# Mutations in a minibinder against a bacterial YceI-like protein

The target was a bacterial lipid/polyisoprenoid-binding YceI-like domain-containing protein.

Target sequence: MSTIEVGEHLYTIKLNLTGMTEYGVSFSDLTSGSISPPAEGARFDAAFEGQATGAKLNGTVSGVDYMRVRGDGRMELHIHETITTTDGKNIDAQGDGVGIPRPEGEILDIRVNMTLFTSLEDYKWVNPLQVWGIGVVNLAEGTIEVSCHAA

Starting binder: SNLLELLRLVARGDDEGVLEMLRRMSAEEVIAALNEMLEILRRDYPGNSKAKFLVFMIEKLIERIKRQGYRVTEIDVKFALTRLRVFYKIITQ

All structures and binding outcomes described here were computed, and none was measured.

1. The starting binder served as the first template. K50R exchanged a helix 4 lysine, which lay against target Asn16, for arginine. The modelled interface was about as good as before, and the mutation was not kept. Arg50 formed a salt bridge with target Glu141 instead, apparently an even trade.

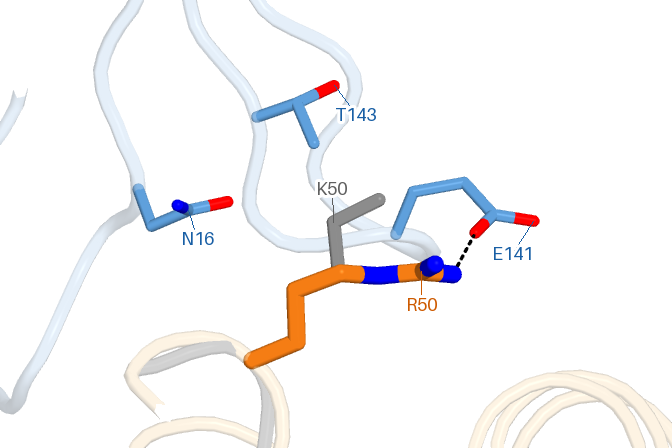
K50R with target Asn16, Glu141 and Thr143, showing the old side chain in gray, the new one in orange and target residues in blue. Here and below, any dashes link polar atoms that lie close in one sampled model; a bond that most other predictions lack is treated as absent in the text.

2. K52Y put an aromatic ring in place of Lys52, a helix 4 residue resting on target Thr18. The modelled interface deteriorated sharply. Tyr52 only grazed target Thr18 and Gly19, and binder Ser49 lost its packing against target Asn16. The rigid ring may have been harder to accommodate than the flexible lysine.

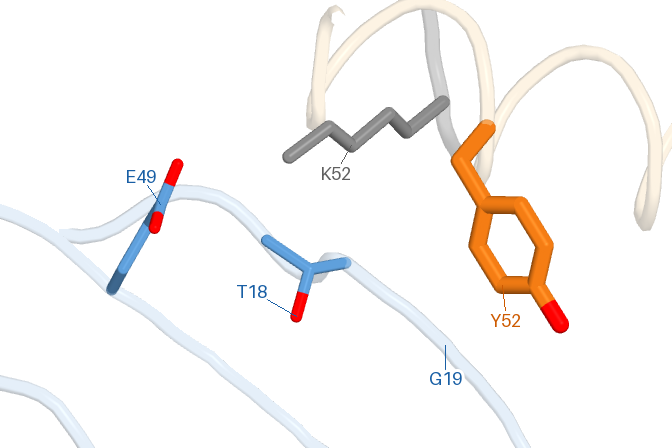
K52Y with target Thr18, Gly19 and Glu49.

3. F53E introduced an acid on helix 4 where Phe53 had sat against target Leu17, Thr18 and Gly142. This was expected to hurt binding severely. The variant could not be placed reliably on the target, but losing the ring and forcing a charge into its place was a plausible cause.

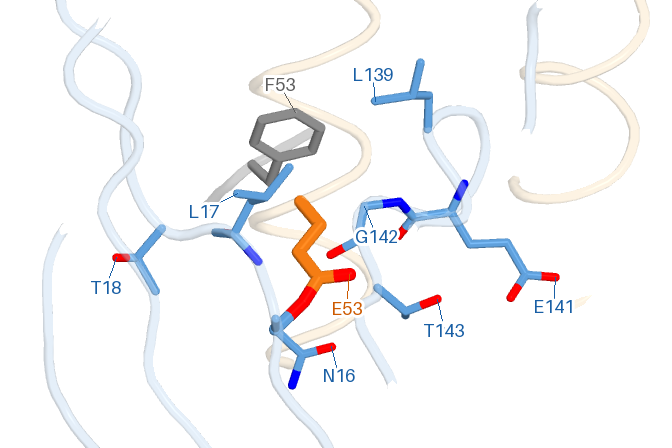
F53E with target residues including Leu17, Thr18 and Gly142.

4. K52F replaced the lysine lying on target Thr18 with phenylalanine. A large deterioration of the modelled interface followed. Phe52 scarcely reached Thr18, and binder Ser49, Lys60 and Phe79 lost their packing with target Asn16, Glu22 and Ser28, respectively. Such scattered losses suggested that the ring had disturbed how the whole binder sat.

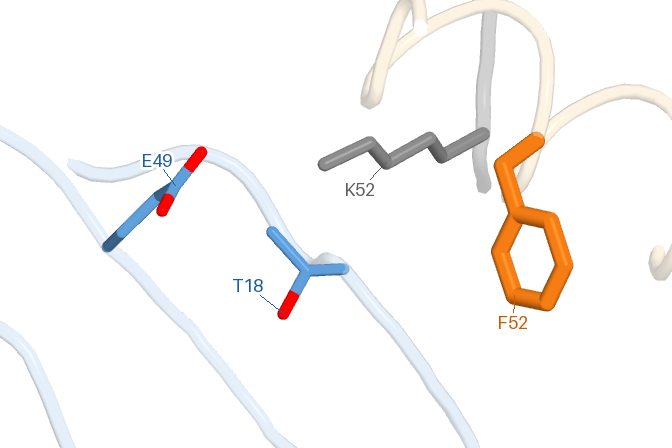
K52F beside target Thr18 and Glu49.

5. Farther along helix 4, R64L removed an arginine that formed a salt bridge with target Asp29 and a hydrogen bond with target Ser34. The mutation was expected to hurt greatly. No dependable bound arrangement emerged, probably because the short, nonpolar leucine could supply neither interaction.

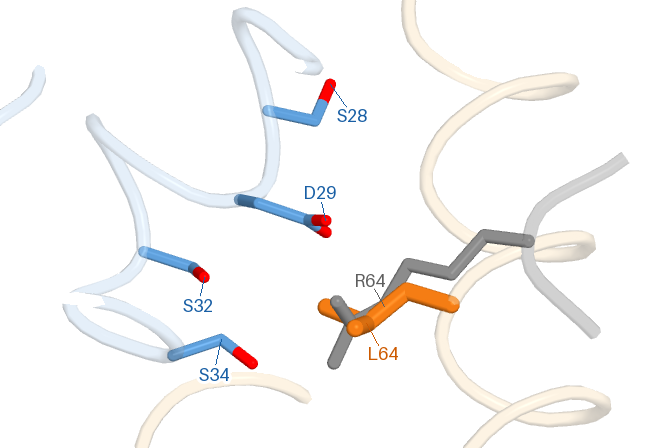
R64L with target Ser28, Asp29, Ser32 and Ser34.

6. F56R placed a positive charge where Phe56, on helix 4, had leaned on target Met20. The modelled interface deteriorated badly, and the binder's position became uncertain. Methionine packs well against aromatic rings, and arginine was presumably a poor substitute despite the target's nearby Glu22.

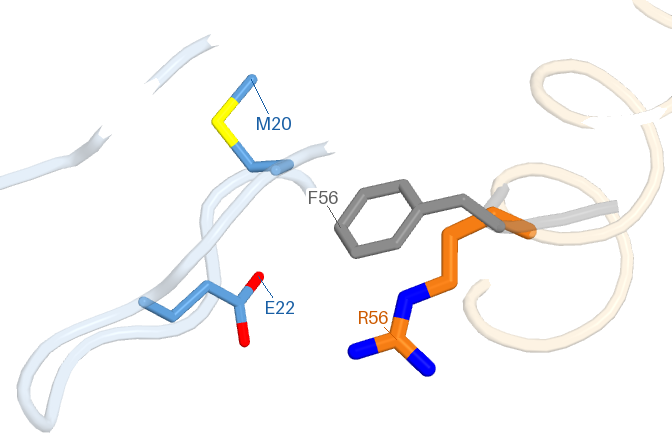
F56R with target Met20 and Glu22.

7. F53K substituted lysine for the ring that contacted target Leu17, Thr18 and Gly142. Predicted binding suffered heavily, and the model gave no trustworthy contacts. With both charges faring poorly, the site seemed to need an uncharged packing surface.

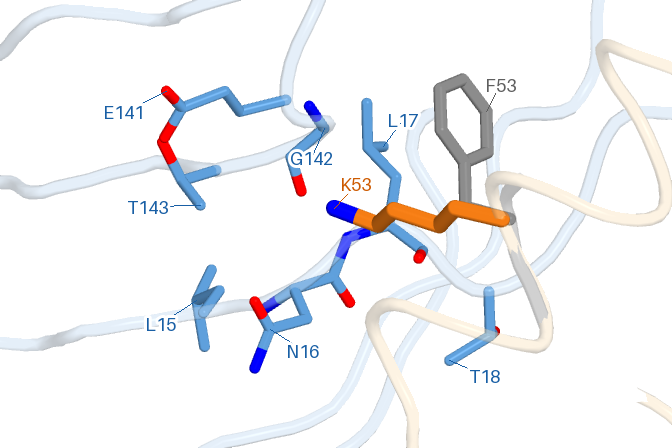
F53K laid onto the template's pose, with target residues including Leu17, Thr18 and Gly142.

8. R64H gave histidine the place of the arginine that engaged target Asp29 and Ser34. The modelled interface deteriorated markedly. His64 hydrogen-bonded to both residues, but the salt bridge was gone, and binder Phe79 came away from target Ser28. Hydrogen bonding alone appeared insufficient without arginine's charge and reach.

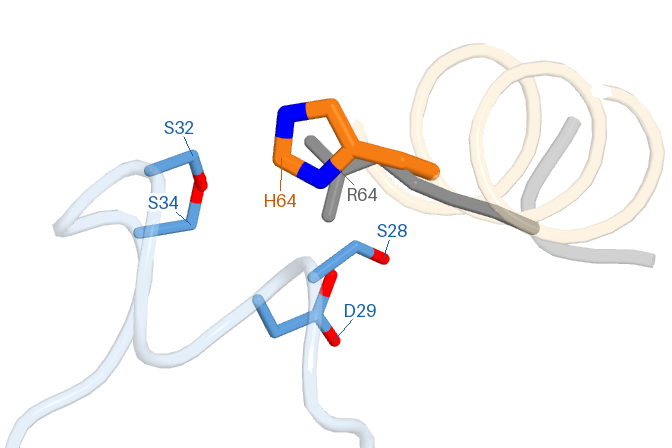
R64H among target Ser28, Asp29, Ser32 and Ser34.

9. S49E altered a helix 4 serine that touched the target's Asn16 and Glu49 and hydrogen-bonded to the latter. It was expected to hurt, so the starting binder remained the template. The new glutamate lay against target Thr18 but also close to the target's own Glu49, where the like charges probably repelled each other.

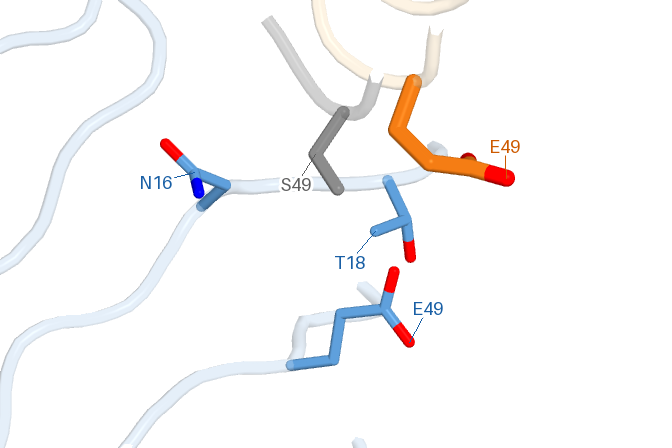
Binder mutation S49E with target Asn16, Thr18 and Glu49.

10. L54Q put an amide on helix 4 in place of Leu54, which had no consistent contact with the target. The modelled interface improved, and this variant became the template. Gln54 hydrogen-bonded to the backbone of target Ala140, which a leucine side chain cannot do, and that likely contributed to the gain. Binder Phe53 and Met57 picked up packing against target Glu141 and Ser28, respectively. Binder Arg64 moved its hydrogen bond from target Ser34 to Ser32, while binder Lys60 lost its packing with target Glu22.

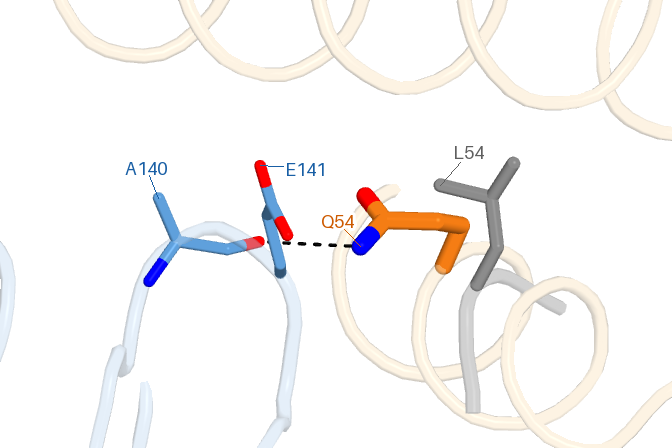
L54Q with target Ala140 and Glu141.

11. F53Y added a hydroxyl to the ring that now lay against target Leu17, Glu141 and Gly142. The mutation was expected to help and was carried forward alongside L54Q. Tyr53 kept those contacts, reached target Leu139 and hydrogen-bonded to its backbone. It seemed to add a polar anchor without sacrificing aromatic packing.

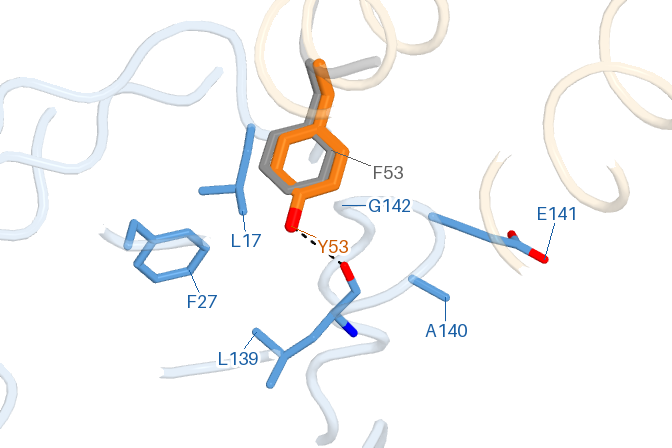
F53Y with target residues including Leu17, Leu139, Glu141 and Gly142.

12. S49M swapped in methionine for the serine that touched target Asn16 and hydrogen-bonded to target Glu49. The modelled interface held level, and the template kept serine. Met49 lay across target Asn16 and Thr18, perhaps making up in packing for the missing bond. Elsewhere, binder Ile75 met target Gly33, binder Lys50 lost a hydrogen bond to target Asn16, and binder Phe79 left target Ser28.

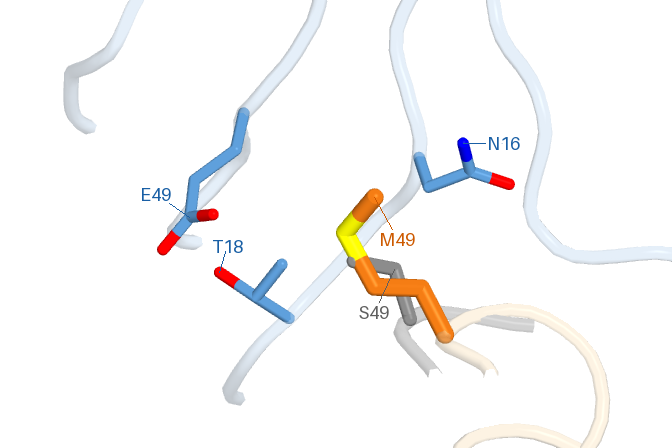
Binder mutation S49M with target Asn16, Thr18 and Glu49.

13. Y53R replaced the tyrosine that bonded to the target's Leu139 backbone and nestled among its Leu17, Glu141 and Gly142. The modelled interface deteriorated severely, leaving no reliable placement for the binder. Arginine can donate hydrogen bonds, but its charge and flexibility probably suited this site poorly.

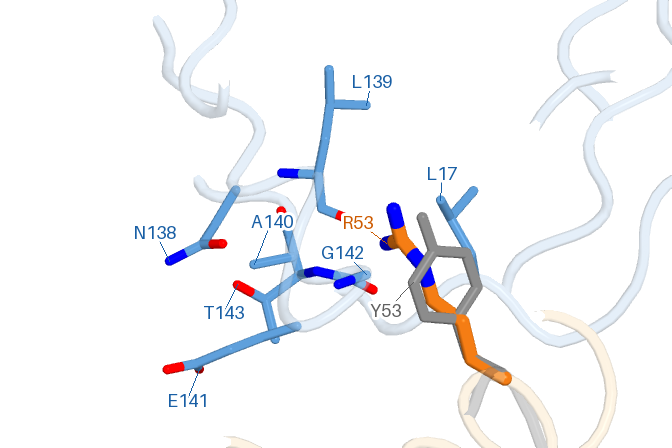
Y53R laid onto the template's pose, with target residues including Leu17, Leu139 and Glu141.

14. Y53S retained a hydroxyl but removed the ring spanning target Leu17, Leu139, Glu141 and Gly142. This was expected to hurt a great deal. Ser53 hydrogen-bonded to the backbone of target Leu17, and among other shifts, binder Gln54 moved its backbone bond from target Ala140 to Glu141 and binder Lys52 paired with target Glu49. These polar contacts apparently could not compensate for the ring.

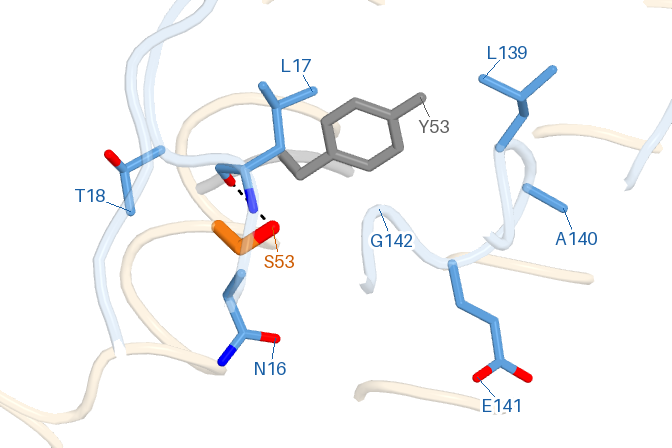
Y53S with target residues including Leu17, Leu139, Ala140 and Glu141.

15. K52G removed the side chain of Lys52, which in this template only brushed target Thr18. Predicted binding was essentially unchanged, and the template stayed as it was. Gly52 had no lasting target contact, while binder Arg85 gained a salt bridge to target Glu106 and binder Phe79 lost touch with target Ser28. The lysine thus looked dispensable, suggesting that the aromatic mutations here had suffered from their bulk.

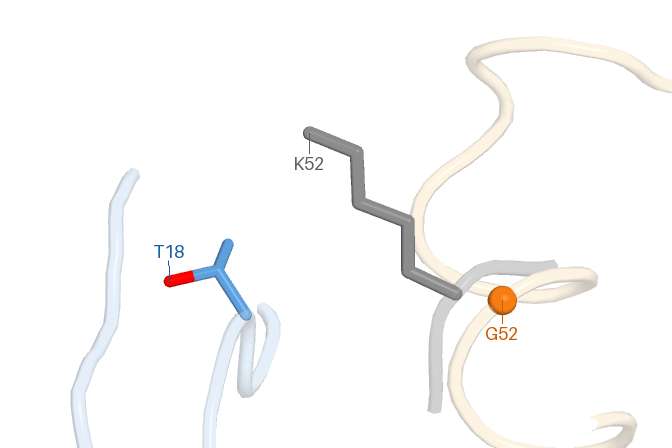
K52G beside target Thr18.

16. F56T put a small, branched side chain where the ring had covered target Met20. The modelled interface deteriorated. Thr56 hardly reached the methionine, and binder Met57 lost its packing against target Phe27 and Ser28. Binder Lys60 and Arg64 recovered their earlier contacts with target Glu22 and Ser34, respectively, but the lost nonpolar packing probably mattered more.

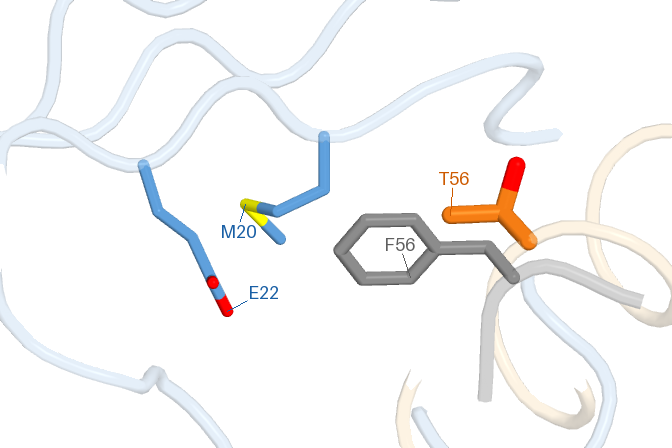
F56T with target Met20 and Glu22.

17. On helix 5, F79D replaced a phenylalanine lying against target Ser28 and Ser32 with aspartate. The modelled interface improved, and the mutation joined the template. Asp79 only skimmed those serines, so its own contacts did not explain the gain. Binder Phe56 now reached target Glu22 and Phe27, and binder Lys60 met target Ser28, although binder Arg64 lost its bond to target Ser32. Removing a bulky ring from this polar patch may have let helix 4 settle more snugly.

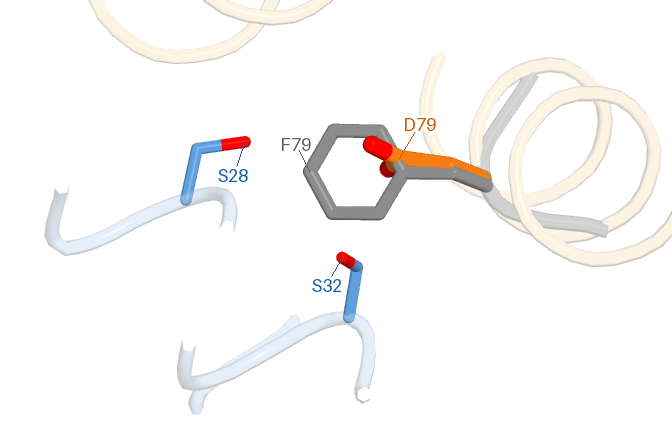
F79D with target Ser28 and Ser32.

18. Y53A cut back to a methyl group the tyrosine that contacted target Leu17, Phe27, Leu139, Glu141 and Gly142 and bonded to the Leu139 backbone. It was expected to hurt severely and was not kept. Ala53 made only glancing contacts, binder Phe56 withdrew from target Glu22 and Phe27, and binder Lys50 lost its bond to target Asn16. A new salt bridge from binder Lys52 to target Glu49 did not make up the difference. The ring seemed to support neighboring contacts as well as its own.

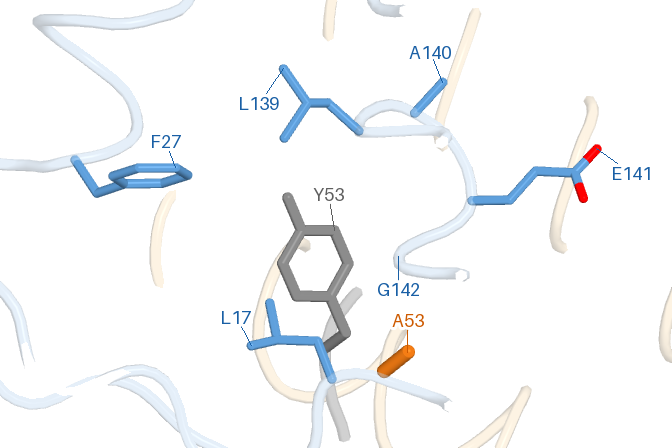
Y53A with target residues including Leu17, Phe27, Leu139 and Gly142.

The best design carried F53Y, L54Q and F79D, and its modelled interface was greatly improved over that of the starting binder.

Final binder: SNLLELLRLVARGDDEGVLEMLRRMSAEEVIAALNEMLEILRRDYPGNSKAKYQVFMIEKLIERIKRQGYRVTEIDVKDALTRLRVFYKIITQ

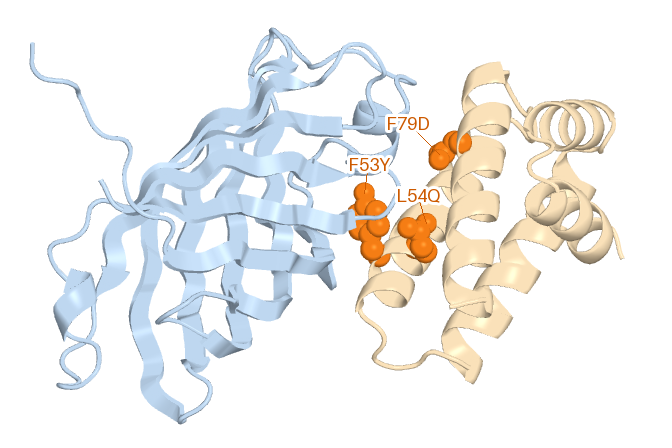
The whole final complex, with the target in pale blue, the binder in pale orange and the side chains that differ from the start as orange spheres.

The predictions favored a binder that engaged this target mainly through helix 4. Binder position 53 needed an aromatic ring beside target Leu17 and Gly142, preferably tyrosine, which also bonded to the target's Leu139 backbone. Glutamine at 54 added a bond to the adjacent target Ala140. Of the residues tried, phenylalanine did best at 56, against target Met20, and arginine at 64, opposite target Asp29. On helix 5, aspartate was preferred to phenylalanine at 79, facing the target's serines.

The models tolerated methionine at binder position 49, arginine at 50 and glycine at 52, without benefit. They disfavored charged or small residues at 53 and 56, leucine or histidine at 64, aromatic rings at 52, and an acid at 49 next to the target's Glu49.